# A nanobody against Clostridium YyaC

The target is the putative sporulation protein YyaC from Clostridium: MLSLSVYYEDEDASIKLGKFIKEIININEKVIIVCIGTDKYICDCLGPLVGSLLVDSKIPLNVYGVLNNPIHSINFEETTKEIINLYPDYKIIAIDGYLGNEEEIGYIHFGEGGINPGAAVYKKHSPIGDYAIKAVIQNVEVSDYLLKLPIRLRYIFKIATIIRDAFKYAYEI

The starting nanobody, numbered sequentially like the target, is: DVQLVESGGGLVQPGGSLRLSCAASESIYGFSDMAWYRQGPGEQRELVAVIPDNGRTKYADSVKGRFTISRDNAKNMVYLLMSNLRPEDTAVYYCNRHFGDPWGQGTQVTVSS

The two are predicted to dock like this:
Amino acid sequence: MLSLSVYYEDEDASIKLGKFIKEIININEKVIIVCIGTDKYICDCLGPLVGSLLVDSKIPLNVYGVLNNPIHSINFEETTKEIINLYPDYKIIAIDGYLGNEEEIGYIHFGEGGINPGAAVYKKHSPIGDYAIKAVIQNVEVSDYLLKLPIRLRYIFKIATIIRDAFKYAYEI
Amino acid sequence: DVQLVESGGGLVQPGGSLRLSCAASESIYGFSDMAWYRQGPGEQRELVAVIPDNGRTKYADSVKGRFTISRDNAKNMVYLLMSNLRPEDTAVYYCNRHFGDPWGQGTQVTVSS
Repeated sequence: MLSLSVYYEDEDASIKLGKFIKEIININEKVIIVCIGTDKYICDCLGPLVGSLLVDSKIPLNVYGVLNNPIHSINFEETTKEIINLYPDYKIIAIDGYLGNEEEIGYIHFGEGGINPGAAVYKKHSPIGDYAIKAVIQNVEVSDYLLKLPIRLRYIFKIATIIRDAFKYAYEI
Repeated sequence: DVQLVESGGGLVQPGGSLRLSCAASESIYGFSDMAWYRQGPGEQRELVAVIPDNGRTKYADSVKGRFTISRDNAKNMVYLLMSNLRPEDTAVYYCNRHFGDPWGQGTQVTVSS
């Protein structure tokens, strides 16, 4: 399976990711973007922030999961089932932020296969997406004390902007 | 919260046309997907049409070719142009964000021979 990882501080991160999206996904294919998360917590807002930035960029794709209408743990199962039924011939690109190893913090991963929110720790869901963009926001092994440390919105925003700009590159807008 | 006010319903003969309007309040980030739904007597609310900001519209099979959804983001308006109306189109019509809450009052459409 083909995959790419880019670091958010790399000057060419958006271009590398955009080129890879363009190579893997035929831009003439039927594609929708599904962004997962909620704006209630900065650590969980990457998805809907990307979704809103994509809509604002005028990308010619259906985008689900935006700040005003997020897809989160409570509505995930019902919403994703309906999306799949409504768009049976579409490729789905799922976008989410997650916790990972310390050495992966700030990396944006693109690859085949879907996202399975909550599946690693709690209960299994069917994954959503034929492709996934996963950004490592924070260390999964941080103690409870360290989990209370603030995550800067500008950090999340910079990652979201890189993903938005990658799609702009891939779709030539 | 987004406030939604539907209008334009009424009594119409089969084969007639109506244009429904939905006024939405301003949102910080605007609206992504907007949708029209309908609920007939004793039935569950069903999706009629979906319009995104940038992507493709979708229609329920029962209305495809007869109904047209449109939006005007500058005015925060969503429209449903209904043509060639049939008695089975009789319902209360609601607009909402796709997968959104809460619901407005809706607007009644009655198609009567």

Nothing here is measured in a lab: every structure is computed, and every effect is judged from a predicted interface.

## CDR1 and the target's Val55 and Tyr64

What happens when D33N removes a negative charge from the binder's CDR1? The result is a large predicted gain, and this becomes the working design. Asp33 hydrogen-bonds to the target's Tyr64, whereas Asn33 bonds to the Val63 backbone while still resting against Tyr64. An amide can donate a hydrogen bond as a carboxylate cannot, which probably suits the backbone here.

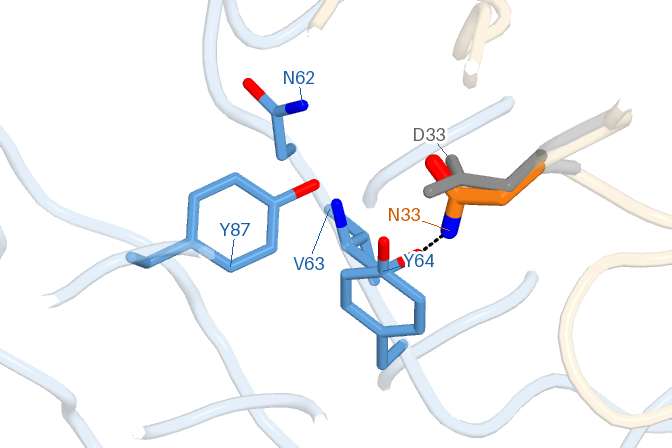
D33N near target Asn62, Val63 and Tyr64, with the old side chain gray, the new one orange and target residues blue. The close-ups each come from a single predicted structure, whose polar contacts are dashed; some don't hold up in repeat predictions, and the text doesn't count them.

Does Y29N, which removes a CDR1 ring, make a difference? The prediction is essentially unchanged, and the working design stays. Tyr29 lies against target Val55 and hydrogen-bonds to Asp56, while Asn29 only grazes Val55, so those contacts seem dispensable.

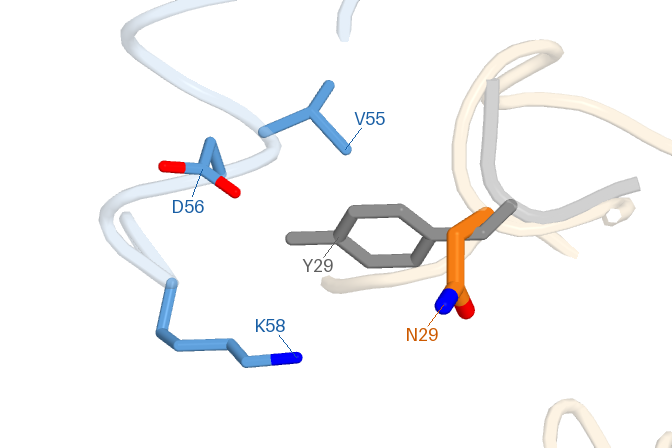
Y29N beside target Val55, Asp56 and Lys58.

What about a larger ring, with Y29W? It comes out behind in the prediction. Trp29 leans on target Asp56 without tyrosine's hydrogen bond or Val55 contact. Since asparagine also gives up that bond, awkward bulk is the likelier cause.

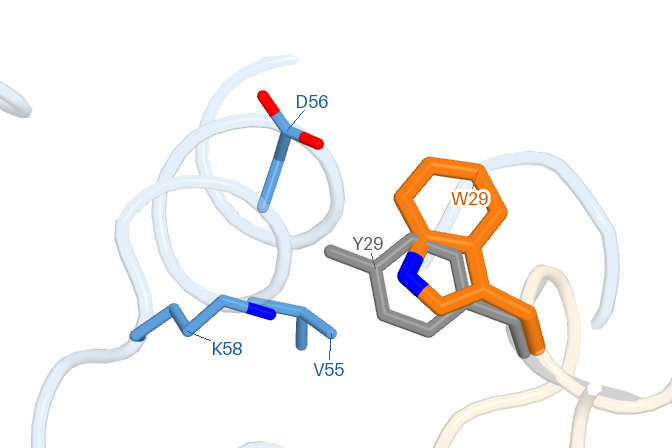
Y29W beside target Val55, Asp56 and Lys58.

## CDR3 and its neighbouring loops

How do R97Y and F99M fare together in CDR3? The modelled interface deteriorates. Tyr97 touches target Asn69 but lacks arginine's hydrogen bond to the Asn68 backbone. Met99 keeps Thr79 and Glu82 on the target helix but loses the phenyl ring's contacts with Tyr64 and Ile83. Either loss could matter.

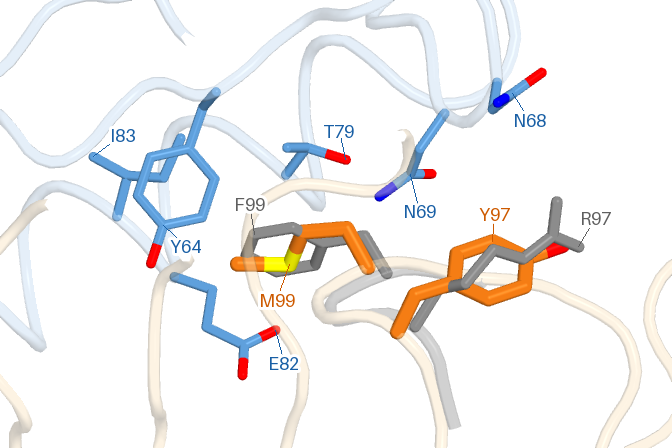
R97Y and F99M among target Tyr64, Asn68, Asn69, Thr79, Glu82 and Ile83.

Can CDR2 take P52L with R56V? The variant is far less likely to bind, by the model, which cannot place it reliably. Pro52 only brushes target Asn62, while Arg56 bonds to Asn62 through its backbone and lies near the like-charged Lys30. Losing proline's rigidity might reshape the loop, but neither substitution is isolated.

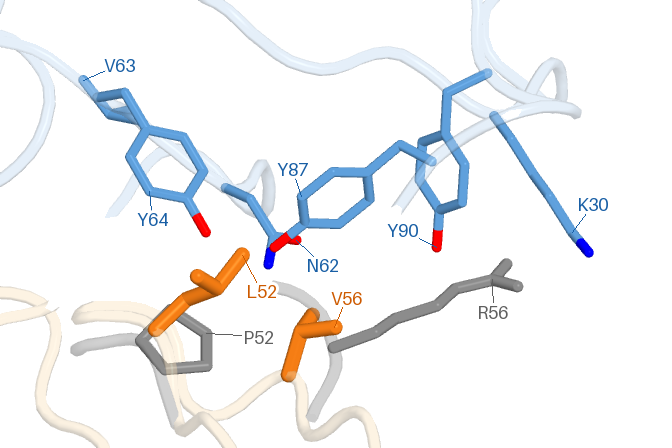
P52L and R56V laid onto the earlier design's pose, near target Lys30, Asn62 and Tyr90.

What follows from D53N in CDR2 and H98R in CDR3? A large predicted loss follows, with no dependable docking. In the working design, Asp53 rests on target Val55, and His98 both packs against and hydrogen-bonds to Tyr64. A long, charged arginine may fit poorly in place of that compact ring.

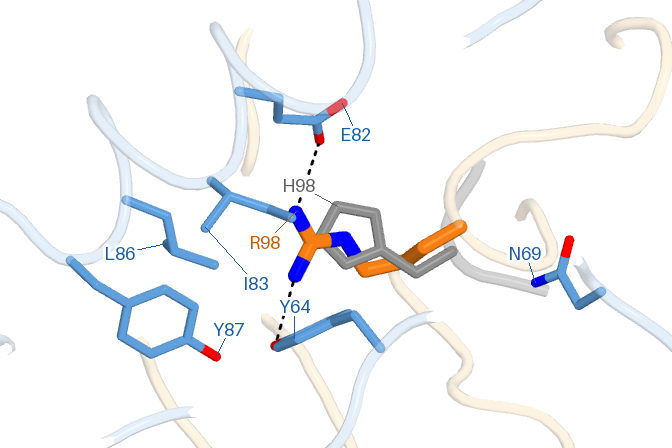
H98R near target Tyr64, Asn69 and Glu82.

Is R97I with F99R a useful exchange in CDR3? It falls far behind in the prediction, and its placement is uncertain. Isoleucine cannot supply Arg97's side-chain bond to the target's Asn68 backbone, and arginine brings charge where Phe99 meets Tyr64 and Ile83. Both are plausible causes.

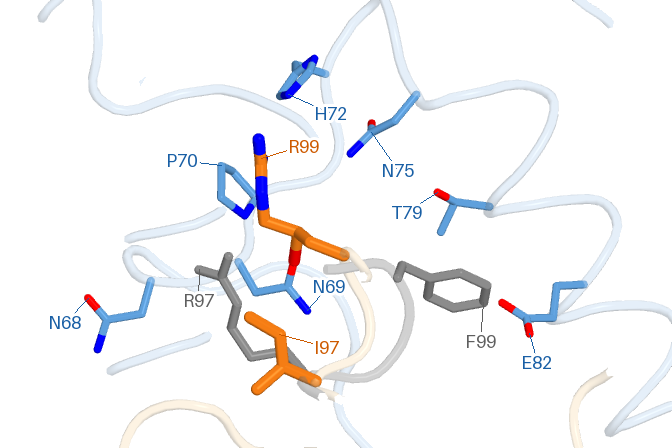
R97I and F99R near target Asn68, Asn69, Thr79 and Glu82.

Do the polar substitutions P52T and H98Q suit these loops? The modelled interface deteriorates sharply, leaving no trustworthy arrangement to inspect. Glutamine can hydrogen-bond but has no ring to lay against target Tyr64, although the loss of Pro52 beside Asn62 could equally be responsible.

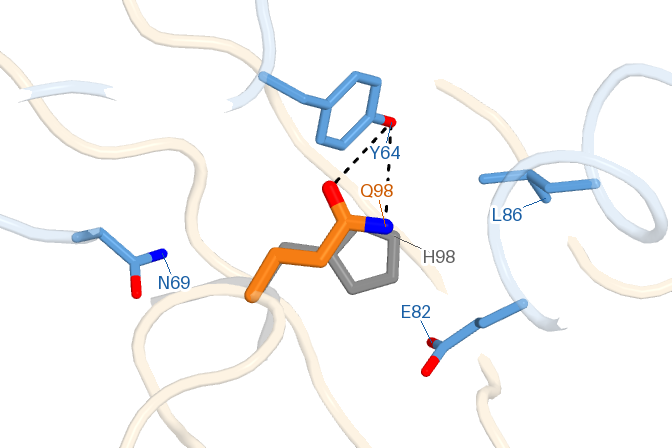
H98Q near target Tyr64, Asn69 and Glu82.

What if F31Y in CDR1 accompanies F99L in CDR3? The pair is less likely to bind, by the model. Tyr31 touches target Asn68 just as phenylalanine does. Leu99, like methionine, misses Tyr64 and Ile83, suggesting that hydrophobicity alone does not replace the ring.

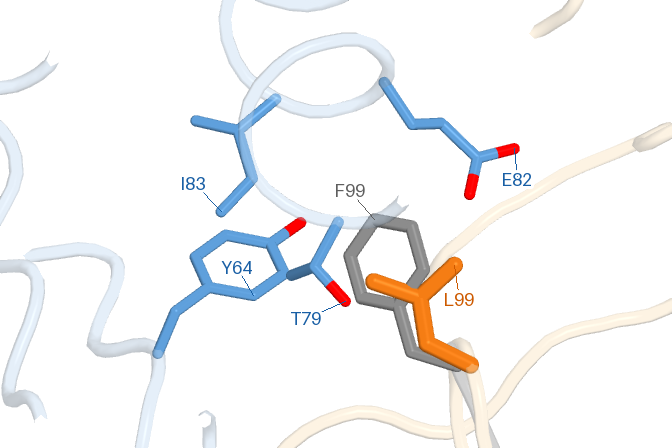
F99L among target Tyr64, Thr79, Glu82 and Ile83.

## The target's Val55 to Asn69 stretch

How does Y29Q in CDR1 combine with D53N in CDR2? The pair comes out ahead in the prediction and becomes the working design. Gln29 keeps the hydrogen bond to target Asp56, Asn53 stays against Val55, and the binder's His98 gains a bond to Glu82. Removing a negative charge near Asp56 may help, though the credit cannot be divided. With D53N tolerated here, H98R looks the likelier cause of their earlier joint loss.

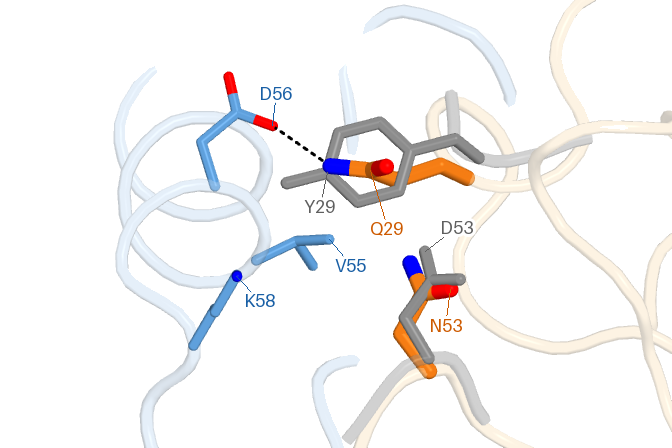
Y29Q and D53N beside target Val55, Asp56 and Lys58.

Can N33P put a proline into CDR1? It brings a predicted loss. Pro33 still touches target Tyr64 but cannot donate a hydrogen bond to the Val63 backbone, supporting the idea that this bond matters.

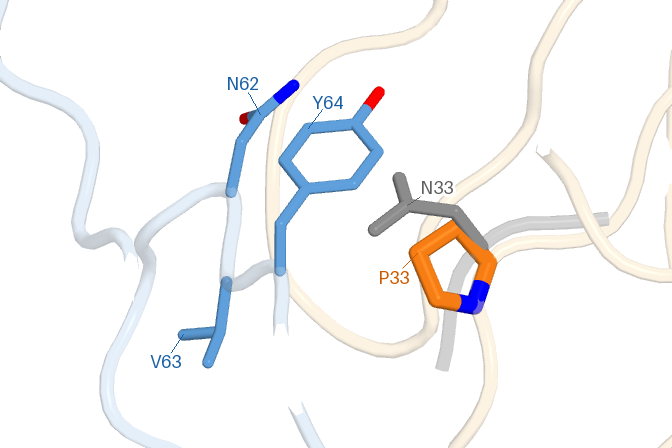
N33P beside target Asn62, Val63 and Tyr64.

What do the small additions F31Y and G100A do? The variant is far less likely to bind, by the model. Tyr31 still meets target Asn68, and Ala100 in CDR3 skims Asn69 as glycine does, so local contacts explain little. Elsewhere the binder's Ser32 loses its bond to the Val63 backbone, perhaps reflecting shifted loops.

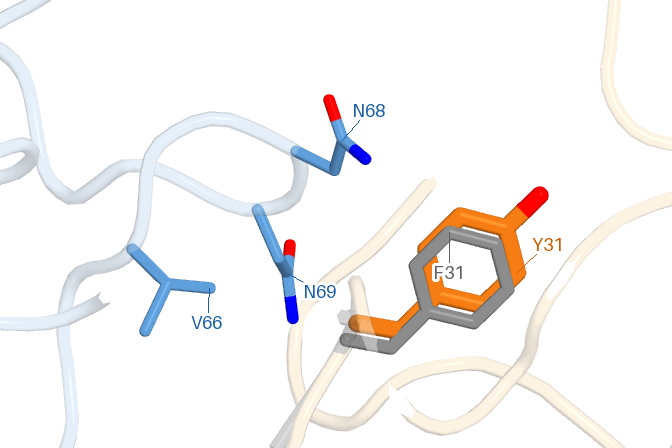
F31Y near target Val66, Asn68 and Asn69.

Do the branched side chains of R56I and F99V fit? They come out behind in the prediction. Ile56 removes a positive charge near target Lys30 and bonds to Asn62 through its backbone. Val99, however, reaches only Thr79, and the lost packing may outweigh any relief of repulsion.

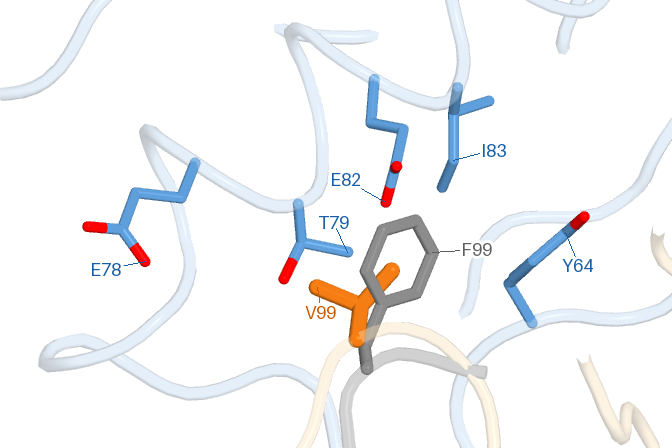
F99V near target Tyr64, Thr79, Glu82 and Ile83.

What happens with N53S and N54D, side by side in CDR2? The modelled interface deteriorates. Ser53 has only a light touch on target Val55 and Leu61. Asp54 trades asparagine's contacts with Lys58 and Ile59 for Leu61 and Asn62. The shorter serine or the added charge could be responsible.

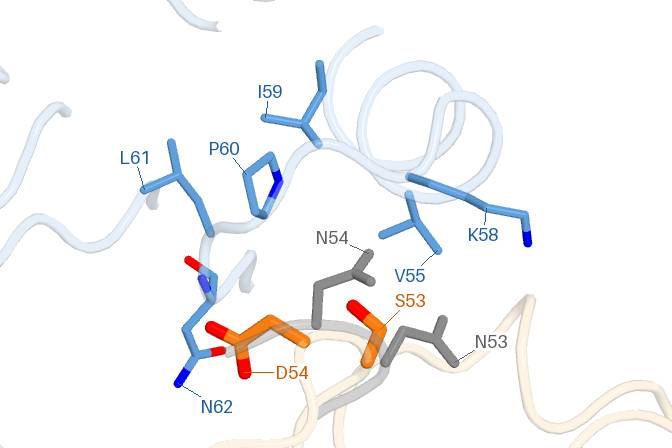
N53S and N54D along target Val55 and Lys58 to Asn62.

## Around the target's Asn68 and Leu86

What does R97Y do alone? It gives a predicted loss. Tyr97 keeps the contact with target Asn69 but drops the hydrogen bond to the Asn68 backbone, with no other contact changes. Arginine's long, flexible hydrogen-bond donor therefore seems valuable.

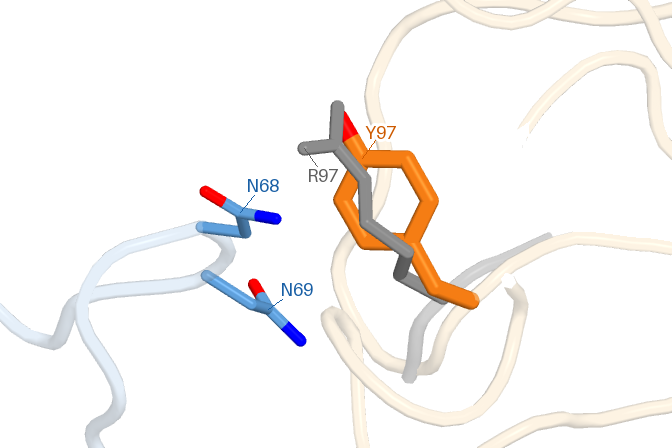
R97Y beside target Asn68 and Asn69.

How does CDR2 respond to G55D with K58N? The variant is more likely to bind, by the model, and becomes the working design. Binder position 55 makes no lasting target contact before or after. The binder's Lys58 lies against target Leu86 and Tyr87, whereas Asn58 keeps Tyr87 and hydrogen-bonds to the Leu86 backbone. The binder's Asn53 also gains backbone partners in Leu61 and Val63, and Asn33 bonds to Tyr64. The loop may be better seated, through either substitution or both.

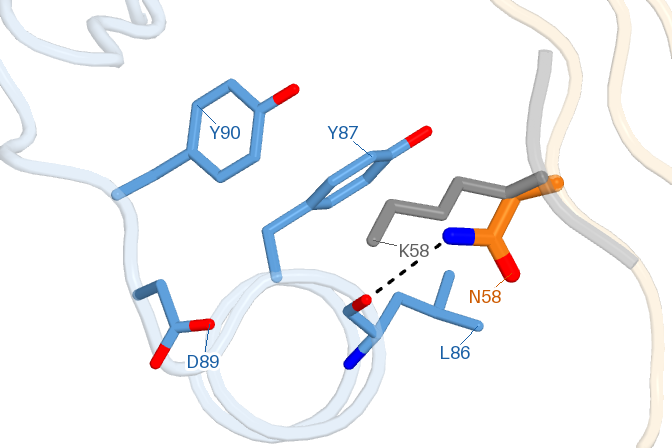
K58N near target Leu86, Tyr87 and Tyr90.

What comes of pairing N33P with F99T? The predicted loss is large. Pro33 gives up hydrogen bonds to target Asn62, Val63 and Tyr64. Thr99 bonds to Asn69 and, through its backbone, Asn75, but abandons phenylalanine's packing. These new polar contacts apparently cannot make up for what is lost.

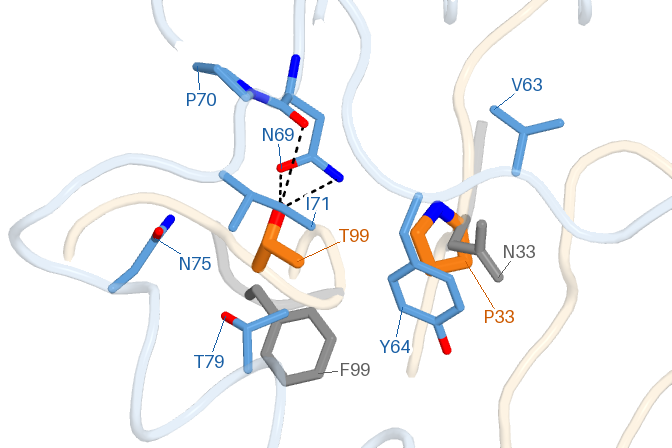
N33P and F99T near target Val63, Tyr64, Asn69, Asn75 and Thr79.

## What the target asks of a binder

The best design carries Y29Q, D33N, D53N, G55D and K58N, and comes out far ahead of the start in the prediction: DVQLVESGGGLVQPGGSLRLSCAASESIQGFSNMAWYRQGPGEQRELVAVIPNNDRTNYADSVKGRFTISRDNAKNMVYLLMSNLRPEDTAVYYCNRHFGDPWGQGTQVTVSS

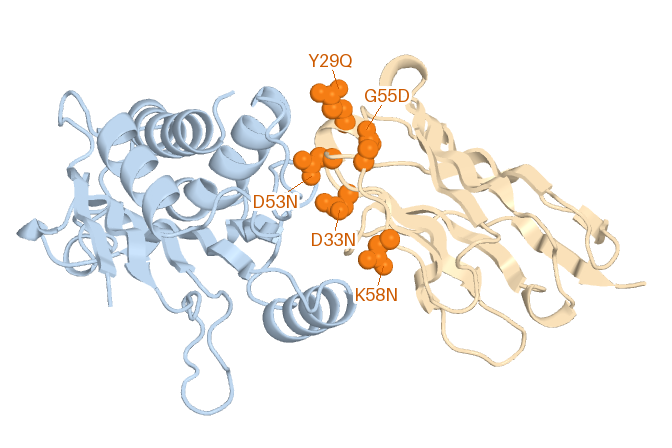
The whole final complex, with the target pale blue, the binder pale orange and the changed side chains as orange spheres.

The predictions favor neutral amides facing the target's exposed backbone. The clearest case is the binder's Asn33, against Val63 and Tyr64. Asn53 and Asn54 follow the Pro60 to Val63 stretch and Asn58 meets Leu86, though their evidence comes from paired substitutions.

In CDR3, they favor Arg97 reaching the target's Asn68 backbone, His98 between Tyr64 and Glu82, and Phe99 spanning Tyr64, Thr79, Glu82 and Ile83. Every variant replacing His98 or Phe99 falls behind, although each carries another substitution too.

Binder position 29 accepts an amide or tyrosine. The predictions argue against tryptophan there, aspartate or proline at 33, and tyrosine at 97. They also suggest caution in changing Phe31, Pro52, Arg56 or Gly100, whose individual roles remain unresolved.